Engineer: The target is a DUF3024 domain-containing protein from Desulfuromonas sp.: MALPQLLHKRAERLLDEYCRTRVPSWLKEELRLEFTIESETATVFQERRRCQGSCEWFRFPLAQFRYSEELNQWSLHHYDEQQQWRLYLNVNPSLDLNKLIQAVDADPMGFFWG

The starting binder is an antibody Fv, with heavy (HC) and light (LC) chains each numbered sequentially: VH: EVQLQQSGAELVRPGASVKLSCTASGFTDTSNFIHWVKQRPEQGLEWIGRIFHDSGSTRYAPKFQDKATITADTSSNTAYLQLSSLTSEDTAVYYCTRVNSKPVDSPIYWGQGTTLTVSS VL: DIQMTQTTSSLSASLGDRVTISCRASQDVDKFLNWYQQKPDGTVKLLIYYSDILHSGVPSRFSGSGSGTDYSLTISNLEQEDIATYFCQQTDDDPFTFGGGTKLEIK

The predicted pose of the binder on its target:
Amino acid sequence: MALPQLLHKRAERLLDEYCRTRVPSWLKEELRLEFTIESETATVFQERRRCQGSCEWFRFPLAQFRYSEELNQWSLHHYDEQQQWRLYLNVNPSLDLNKLIQAVDADPMGFFWG
Amino acid sequence: EVQLQQSGAELVRPGASVKLSCTASGFTDTSNFIHWVKQRPEQGLEWIGRIFHDSGSTRYAPKFQDKATITADTSSNTAYLQLSSLTSEDTAVYYCTRVNSKPVDSPIYWGQGTTLTVSS
Amino acid sequence: DIQMTQTTSSLSASLGDRVTISCRASQDVDKFLNWYQQKPDGTVKLLIYYSDILHSGVPSRFSGSGSGTDYSLTISNLEQEDIATYFCQQTDDDPFTFGGGTKLEIK
Repeated sequence: MALPQLLHKRAERLLDEYCRTRVPSWLKEELRLEFTIESETATVFQERRRCQGSCEWFRFPLAQFRYSEELNQWSLHHYDEQQQWRLYLNVNPSLDLNKLIQAVDADPMGFFWG
Repeated sequence: EVQLQQSGAELVRPGASVKLSCTASGFTDTSNFIHWVKQRPEQGLEWIGRIFHDSGSTRYAPKFQDKATITADTSSNTAYLQLSSLTSEDTAVYYCTRVNSKPVDSPIYWGQGTTLTVSS
Repeated sequence: DIQMTQTTSSLSASLGDRVTISCRASQDVDKFLNWYQQKPDGTVKLLIYYSDILHSGVPSRFSGSGSGTDYSLTISNLEQEDIATYFCQQTDDDPFTFGGGTKLEIK
């Protein structure tokens, strides 16, 4: 575990709040948000239900936040059509993870939510 | 520029059916919801239902379950609202609205509205 | 169905005034609450979504607040272009219901 304990708990709290508050009741049967924190990387996924005879949940990358201990800041990455995580250039890296989460939510370029 | 262009005004007789259209342009993503909203003169707004463009899945307000049919044509970025068994209560302005697939988004973009008049 | 109530159907105010329009839901809508402006010509625009997030391009004199069942839209420094009818809408659960509207006039 590379993240300091305080940063890990803060990231977990912020991402849990984001994932739990962004899906209204009517959509919960079709969409859910999940996250993982592994090493110094937090990844958010959207999971969508698809029905072709039977119903299954499919996981799609949404956003990734990478912490740099050297720079003491988070950077935001988006998942491109080449299935690669790319640095998102429309927001500067920041120690304030919530600022980056809000950039994902605003998504002015459509890189996260389309 | 993002736009929703709706079809022109309709004058129809009771008992007929009508199909209204809403064409989207300037959007970069096809994963979206199109909603339809009814407004009668001097009255409030009523949500009719929505279609998820990607899957074609629809949901209707109970009041409109037997009145409205919402469809979409992905190739033309057009959604349709079909109203059947028209009565004077169907005389209204009908709006289409669009929301991206982001779950907190709301009808952000509104078409200009289509006036439907049902008259004998 | 979730009932949305705007108890004030008509409101008259002067240029430069600060006005607040209230909206109450019959149950908790978890901030899934929008505000729309409808101009006299029928044009509808989104002002506020998720209770308090200002939509891009909307003047900062508009603000939203609230949670649970009680929400409000505030317009500060009222301008002539603000003559319109204002609607709230919940988007937490189907059917997406609207408030009855509040018609704002400048006296």

Where do they meet?

Analyst: Around target residues Arg22 to Leu27, with Leu31, Arg48 and Trp113 alongside. HC Phe33, HC Arg50 and LC Phe96 surround the target's helical Trp26, while CDR-H3 reaches Arg48 and Trp113. Every structure and outcome here is a model's prediction, with no assay behind it.

Engineer: What does HC F52L/S101T do, in CDR-H2 and CDR-H3?

Analyst: Predicted affinity decreases. Phe52 grazes target Arg48 and Ser101 hydrogen-bonds to it, but the variant cannot be placed reliably. Either the lost ring or threonine's added methyl could be responsible.

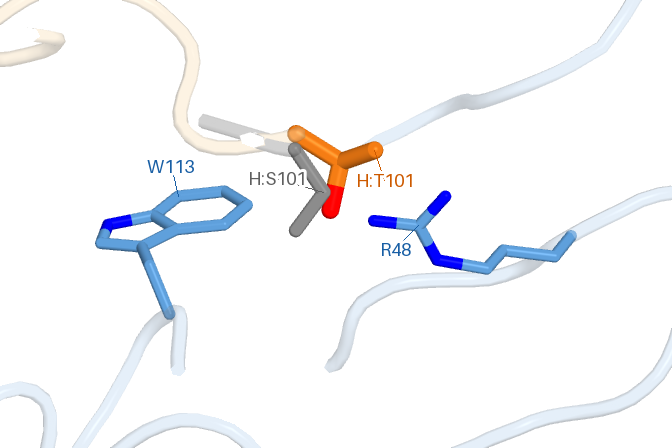
HC S101T overlaid on the earlier pose near target Arg48 and Trp113, with the old side chain gray, the new orange and target residues blue. These views use one predicted model apiece and draw its polar contacts as dashes; the discussion ignores those that don't recur across predictions.

Engineer: And LC D92Q/F96Y, in CDR-L3?

Analyst: Computed binding goes down. Asp92 hydrogen-bonds with target Ser25 and the Trp26 backbone, and Phe96 rests against Trp26. With both replaced, the pose is uncertain, and their effects cannot be separated here.

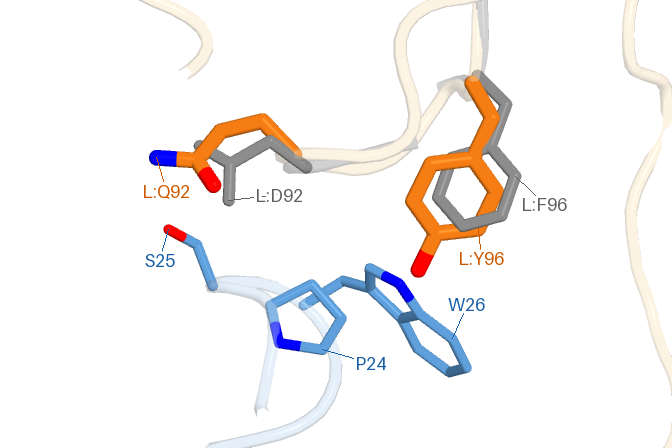
LC D92Q/F96Y overlaid on the earlier pose beside target Pro24, Ser25 and Trp26.

Engineer: How about HC D29E/LC D94T, in CDR-H1 and CDR-L3?

Analyst: This is expected to hurt. Asp29 only brushes target Trp113, as Asp94 does Trp26, yet no dependable pose remains. Such faint contacts don't explain the loss.

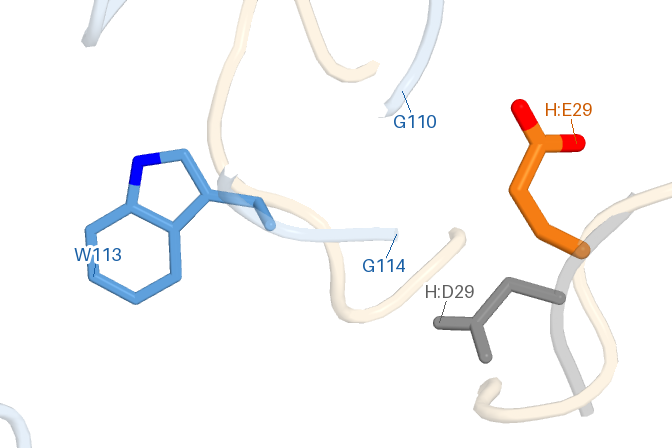
HC D29E overlaid on the earlier pose near target Gly110, Trp113 and Gly114.

Engineer: What about LC F32Q/F96M?

Analyst: The modelled interaction gets weaker. Phe32, in CDR-L1, covers target Arg22, Val23 and Pro24, and Phe96 meets Trp26. The variant has no trustworthy placement, perhaps because flexible side chains replace flat, rigid surfaces.

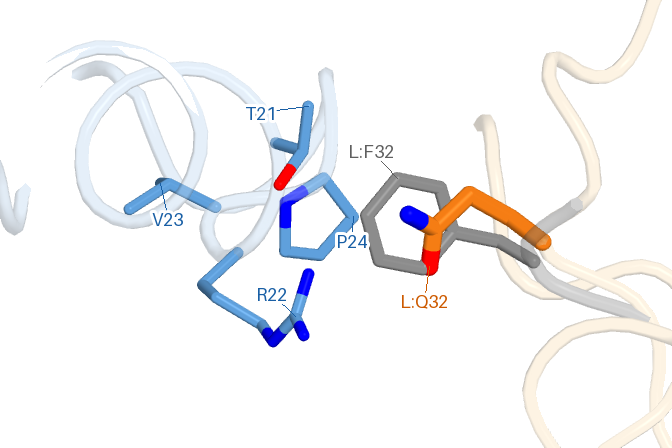
LC F32Q overlaid on the earlier pose beside target Thr21, Arg22, Val23 and Pro24.

Engineer: And LC D93E, in CDR-L3?

Analyst: Predicted affinity is about the same. Asp93 lies against target Ser25, while the longer glutamate keeps the charge and only skims it. That contact seems to matter little. The starting design remains the incumbent, our best so far.

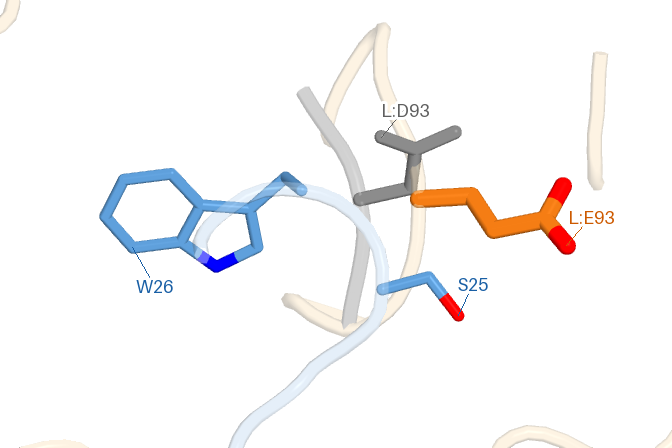
LC D93E beside target Ser25 and Trp26.

Engineer: What happens with LC D30Y, in CDR-L1?

Analyst: Computed binding goes up, and this variant becomes the incumbent. Neither residue touches the target steadily, and HC Pro103 loses contact with target Arg22, so the contacts leave the gain unexplained.

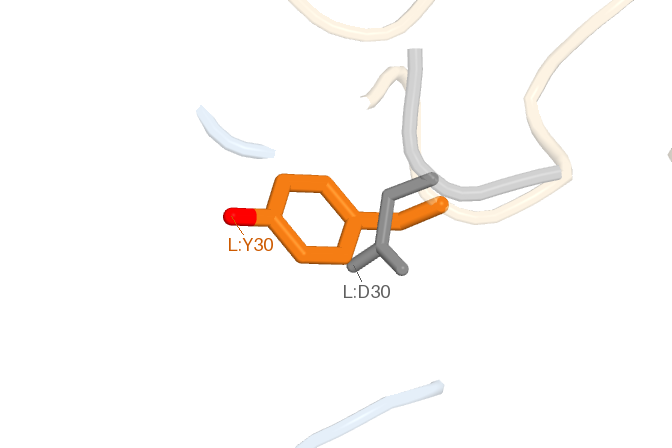
LC D30Y, with no target residue close enough to draw.

Engineer: Next, HC P103V/LC F32Q?

Analyst: It is less likely to bind, by the model. In CDR-H3, Pro103 nestles against target Val23, Leu31 and Trp113, whereas valine merely grazes Arg48, Trp113 and Gly114. Gln32 keeps target Pro24 and hydrogen-bonds to the Arg22 backbone, but gives up Val23. The pose shifts, and new contacts, including a salt bridge from HC Asp105 to target Arg22, apparently fail to compensate.

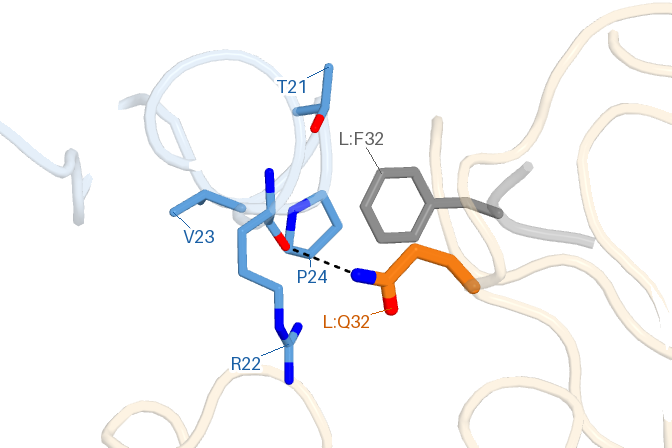
LC F32Q beside target Thr21, Arg22, Val23 and Pro24.

Engineer: What does LC D92E do alone?

Analyst: The modelled interaction is essentially unchanged, so the incumbent stays. Glutamate preserves aspartate's hydrogen bonds with target Ser25 and Trp26, including the backbone pairing, which needs no particular side-chain length. LC Tyr50 gains a hydrogen bond to target Arg22, without evident benefit.

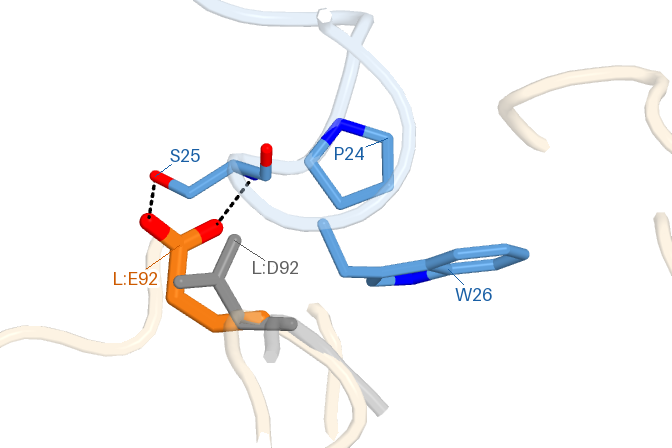
LC D92E beside target Pro24, Ser25 and Trp26.

Engineer: And LC F96Y alone?

Analyst: Predicted affinity decreases sharply. Phenylalanine sits against target Trp26, while tyrosine leaves the pose unresolved. Only a hydroxyl is added, suggesting little room or no polar partner for it. This edit could also account for the earlier result with LC D92Q/F96Y.

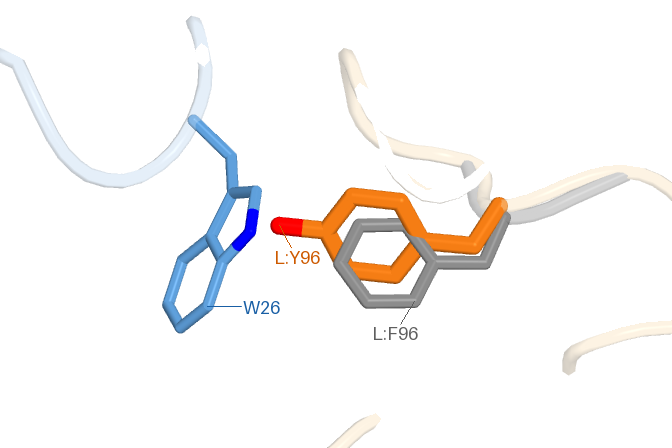
LC F96Y overlaid on the earlier pose beside target Trp26.

Engineer: How does LC D94A fare?

Analyst: Computed binding goes down steeply. Asp94 has just a glancing contact with target Trp26, yet with alanine the model finds no reliable pose. The carboxylate may support the shape of CDR-L3, which would also fit the variant with threonine there.

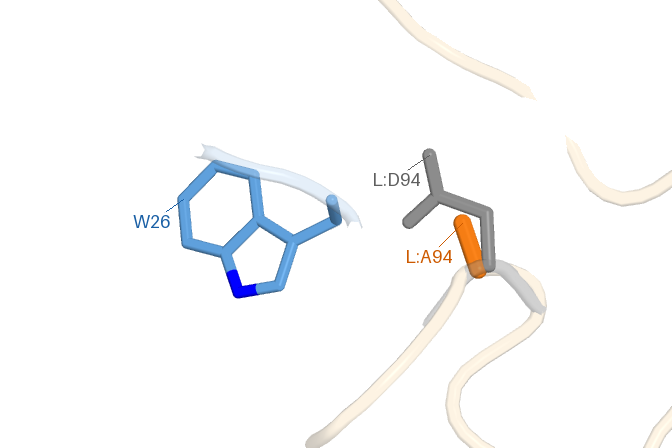
LC D94A overlaid on the earlier pose beside target Trp26.

Engineer: What about HC S101L?

Analyst: It is expected neither to help nor to hurt. In the incumbent, Ser101 only brushes target Leu27. Leucine leans on both Leu27 and Arg48, and HC Pro103 regains target Arg22. The bulk fits but brings no clear reward, so the edit is not kept.

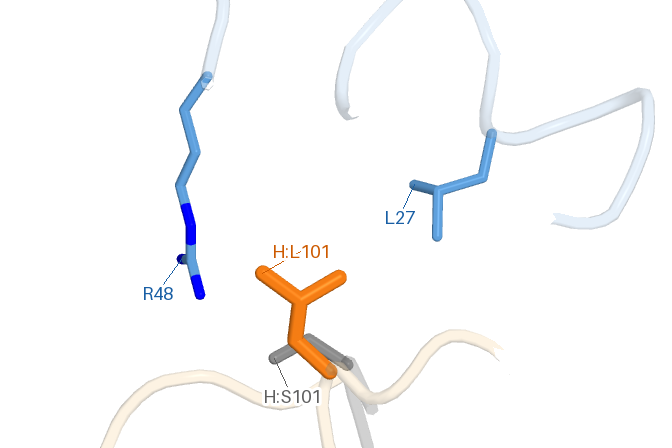
HC S101L beside target Leu27 and Arg48.

Engineer: And HC F33E/LC F96Y?

Analyst: The modelled interaction gets much weaker. Both phenylalanines flank target Trp26, and the variant has no credible placement. A carboxylate in CDR-H1 seems a poor partner for that indole face, but LC F96Y is very damaging alone, so the glutamate's share is unknown.

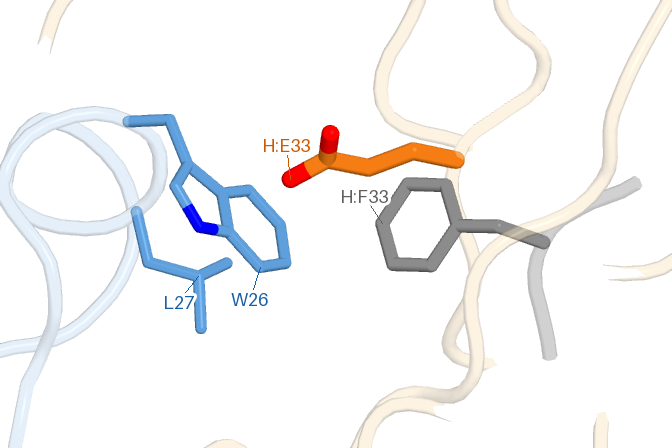
HC F33E overlaid on the earlier pose beside target Trp26 and Leu27.

Engineer: What comes of LC I53K/D92E?

Analyst: Predicted affinity increases greatly, making this the incumbent. In CDR-L2, Ile53 has no steady contact, whereas lysine reaches the backbone of target Ala106 with a hydrogen bond. Glu92 keeps aspartate's bonds. HC Phe52 gains target Glu30, the HC Ser101 backbone bonds to Arg48, and HC Val104 replaces Lys102 against Trp113. Since D92E alone is neutral, I53K probably drives the gain, directly or through these rearrangements.

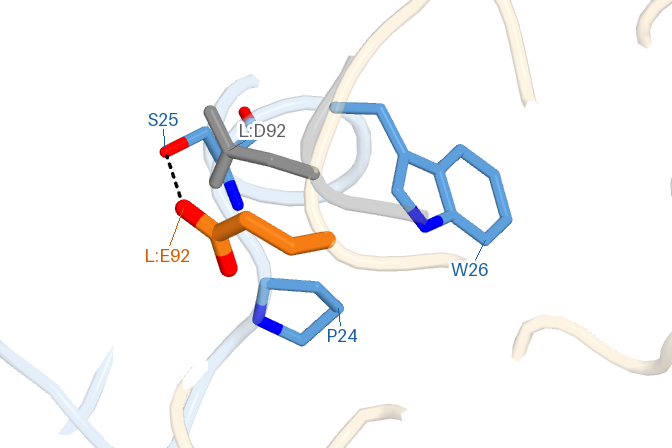
LC D92E beside target Pro24, Ser25 and Trp26.

Engineer: And HC F33Y/K102V?

Analyst: This is expected to help, and both edits join the incumbent. Tyr33 retains target Trp26 but releases Leu27, and Val102, in CDR-H3, lies against target Arg48 as lysine does. The recent HC Phe52 contact and Ser101 bond disappear. Removing a positive charge beside arginine may ease repulsion, though neither edit is isolated.

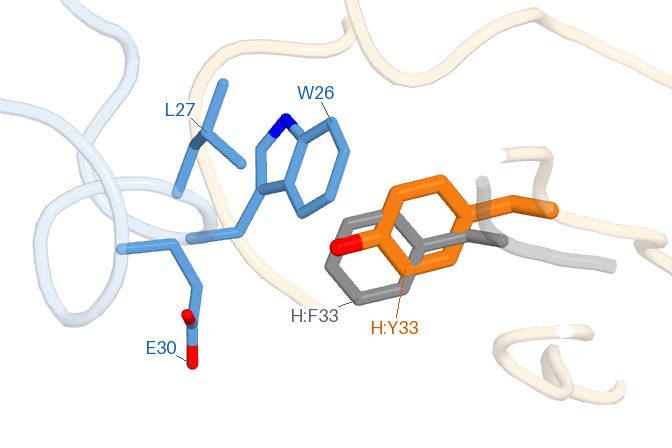
HC F33Y beside target Trp26, Leu27 and Glu30.

Engineer: What about LC Y30N/F32L?

Analyst: By the model, it is far less likely to bind. Tyr30 now rests on target Thr21, which asparagine scarcely reaches. Leu32 keeps target Pro24 but loses Arg22 and Val23. LC Glu92 drops a bond to the Ser25 backbone, while LC Lys53 bonds to the backbone of target Asp105 but nears the like-charged Arg22. Smaller side chains plausibly leave this stretch poorly covered.

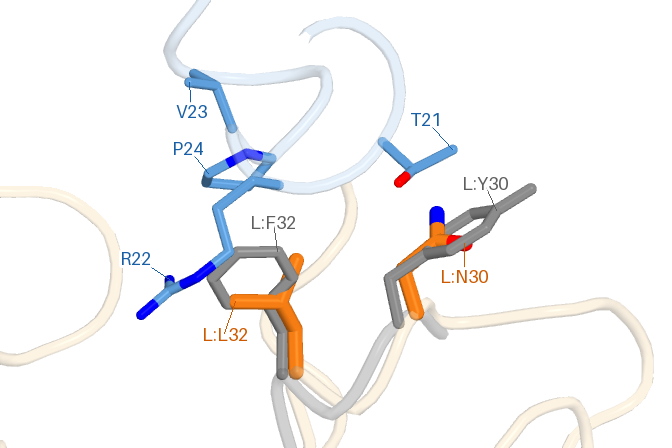
LC Y30N/F32L beside target Thr21, Arg22, Val23 and Pro24.

Engineer: And HC P103T?

Analyst: Computed binding goes up, giving a new incumbent. Pro103 by now only skims target Trp113, while threonine lightly touches Leu27, Leu31, Gln46, Arg48 and Trp113. The HC Val102 backbone bonds to target Arg48, and HC Val104 trades Leu27 for Arg22. LC Lys53 loses its Ala106 bond and sits near Arg22, so that bond appears dispensable. Replacing proline may let CDR-H3 settle better. The earlier valine here came with LC F32Q, so it is no clean comparison.

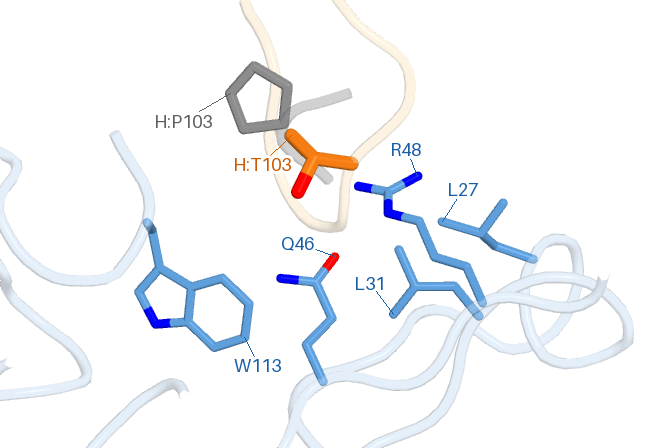
HC P103T among target Leu27, Leu31, Gln46, Arg48 and Trp113.

Engineer: Which design is best overall?

Analyst: That last variant, with HC F33Y/K102V/P103T and LC D30Y/I53K/D92E. Its interface is confidently modelled, and its predicted affinity is far above the start's: VH: EVQLQQSGAELVRPGASVKLSCTASGFTDTSNYIHWVKQRPEQGLEWIGRIFHDSGSTRYAPKFQDKATITADTSSNTAYLQLSSLTSEDTAVYYCTRVNSVTVDSPIYWGQGTTLTVSS VL: DIQMTQTTSSLSASLGDRVTISCRASQDVYKFLNWYQQKPDGTVKLLIYYSDKLHSGVPSRFSGSGSGTDYSLTISNLEQEDIATYFCQQTEDDPFTFGGGTKLEIK

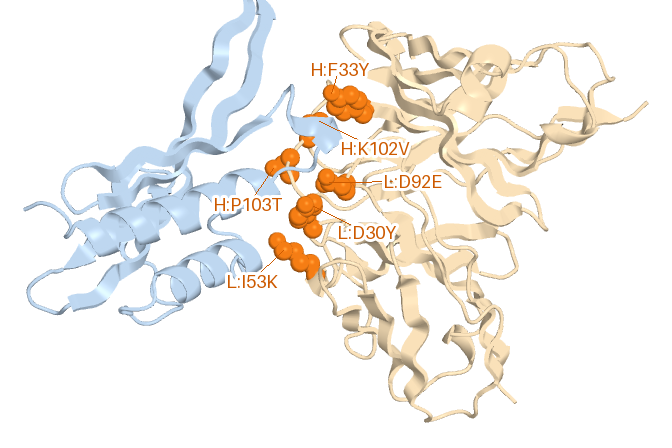
The final complex, with the target pale blue, the binder pale orange and side chains differing from the start as orange spheres.

Engineer: So what does this target want?

Analyst: The predictions favor aromatic cover for target Trp26, from HC Tyr33 and LC Phe96, supported by HC Arg50. LC 91 and 92 hydrogen-bond to the target's Ser25–Trp26 stretch, with either acidic residue serving at 92. Rings at LC 30 and 32 cover target Thr21 to Pro24.

In CDR-H3, they favor valine at 102, its backbone bonded to target Arg48, threonine at 103, and hydrophobic Val104 against target Arg22 to Pro24, Leu31 and Trp113. Opposite charges pair HC Asp105 with target Arg22, and LC Lys31 with target Asp105, while LC Tyr50 hydrogen-bonds to both target residues. Lysine is favored at LC 53, despite lying near Arg22.

The clearest things to avoid are a hydroxyl at LC 96 and losing LC Asp94. Every variant that removes the LC Phe32 ring is also predicted to bind more weakly, though each carries another edit.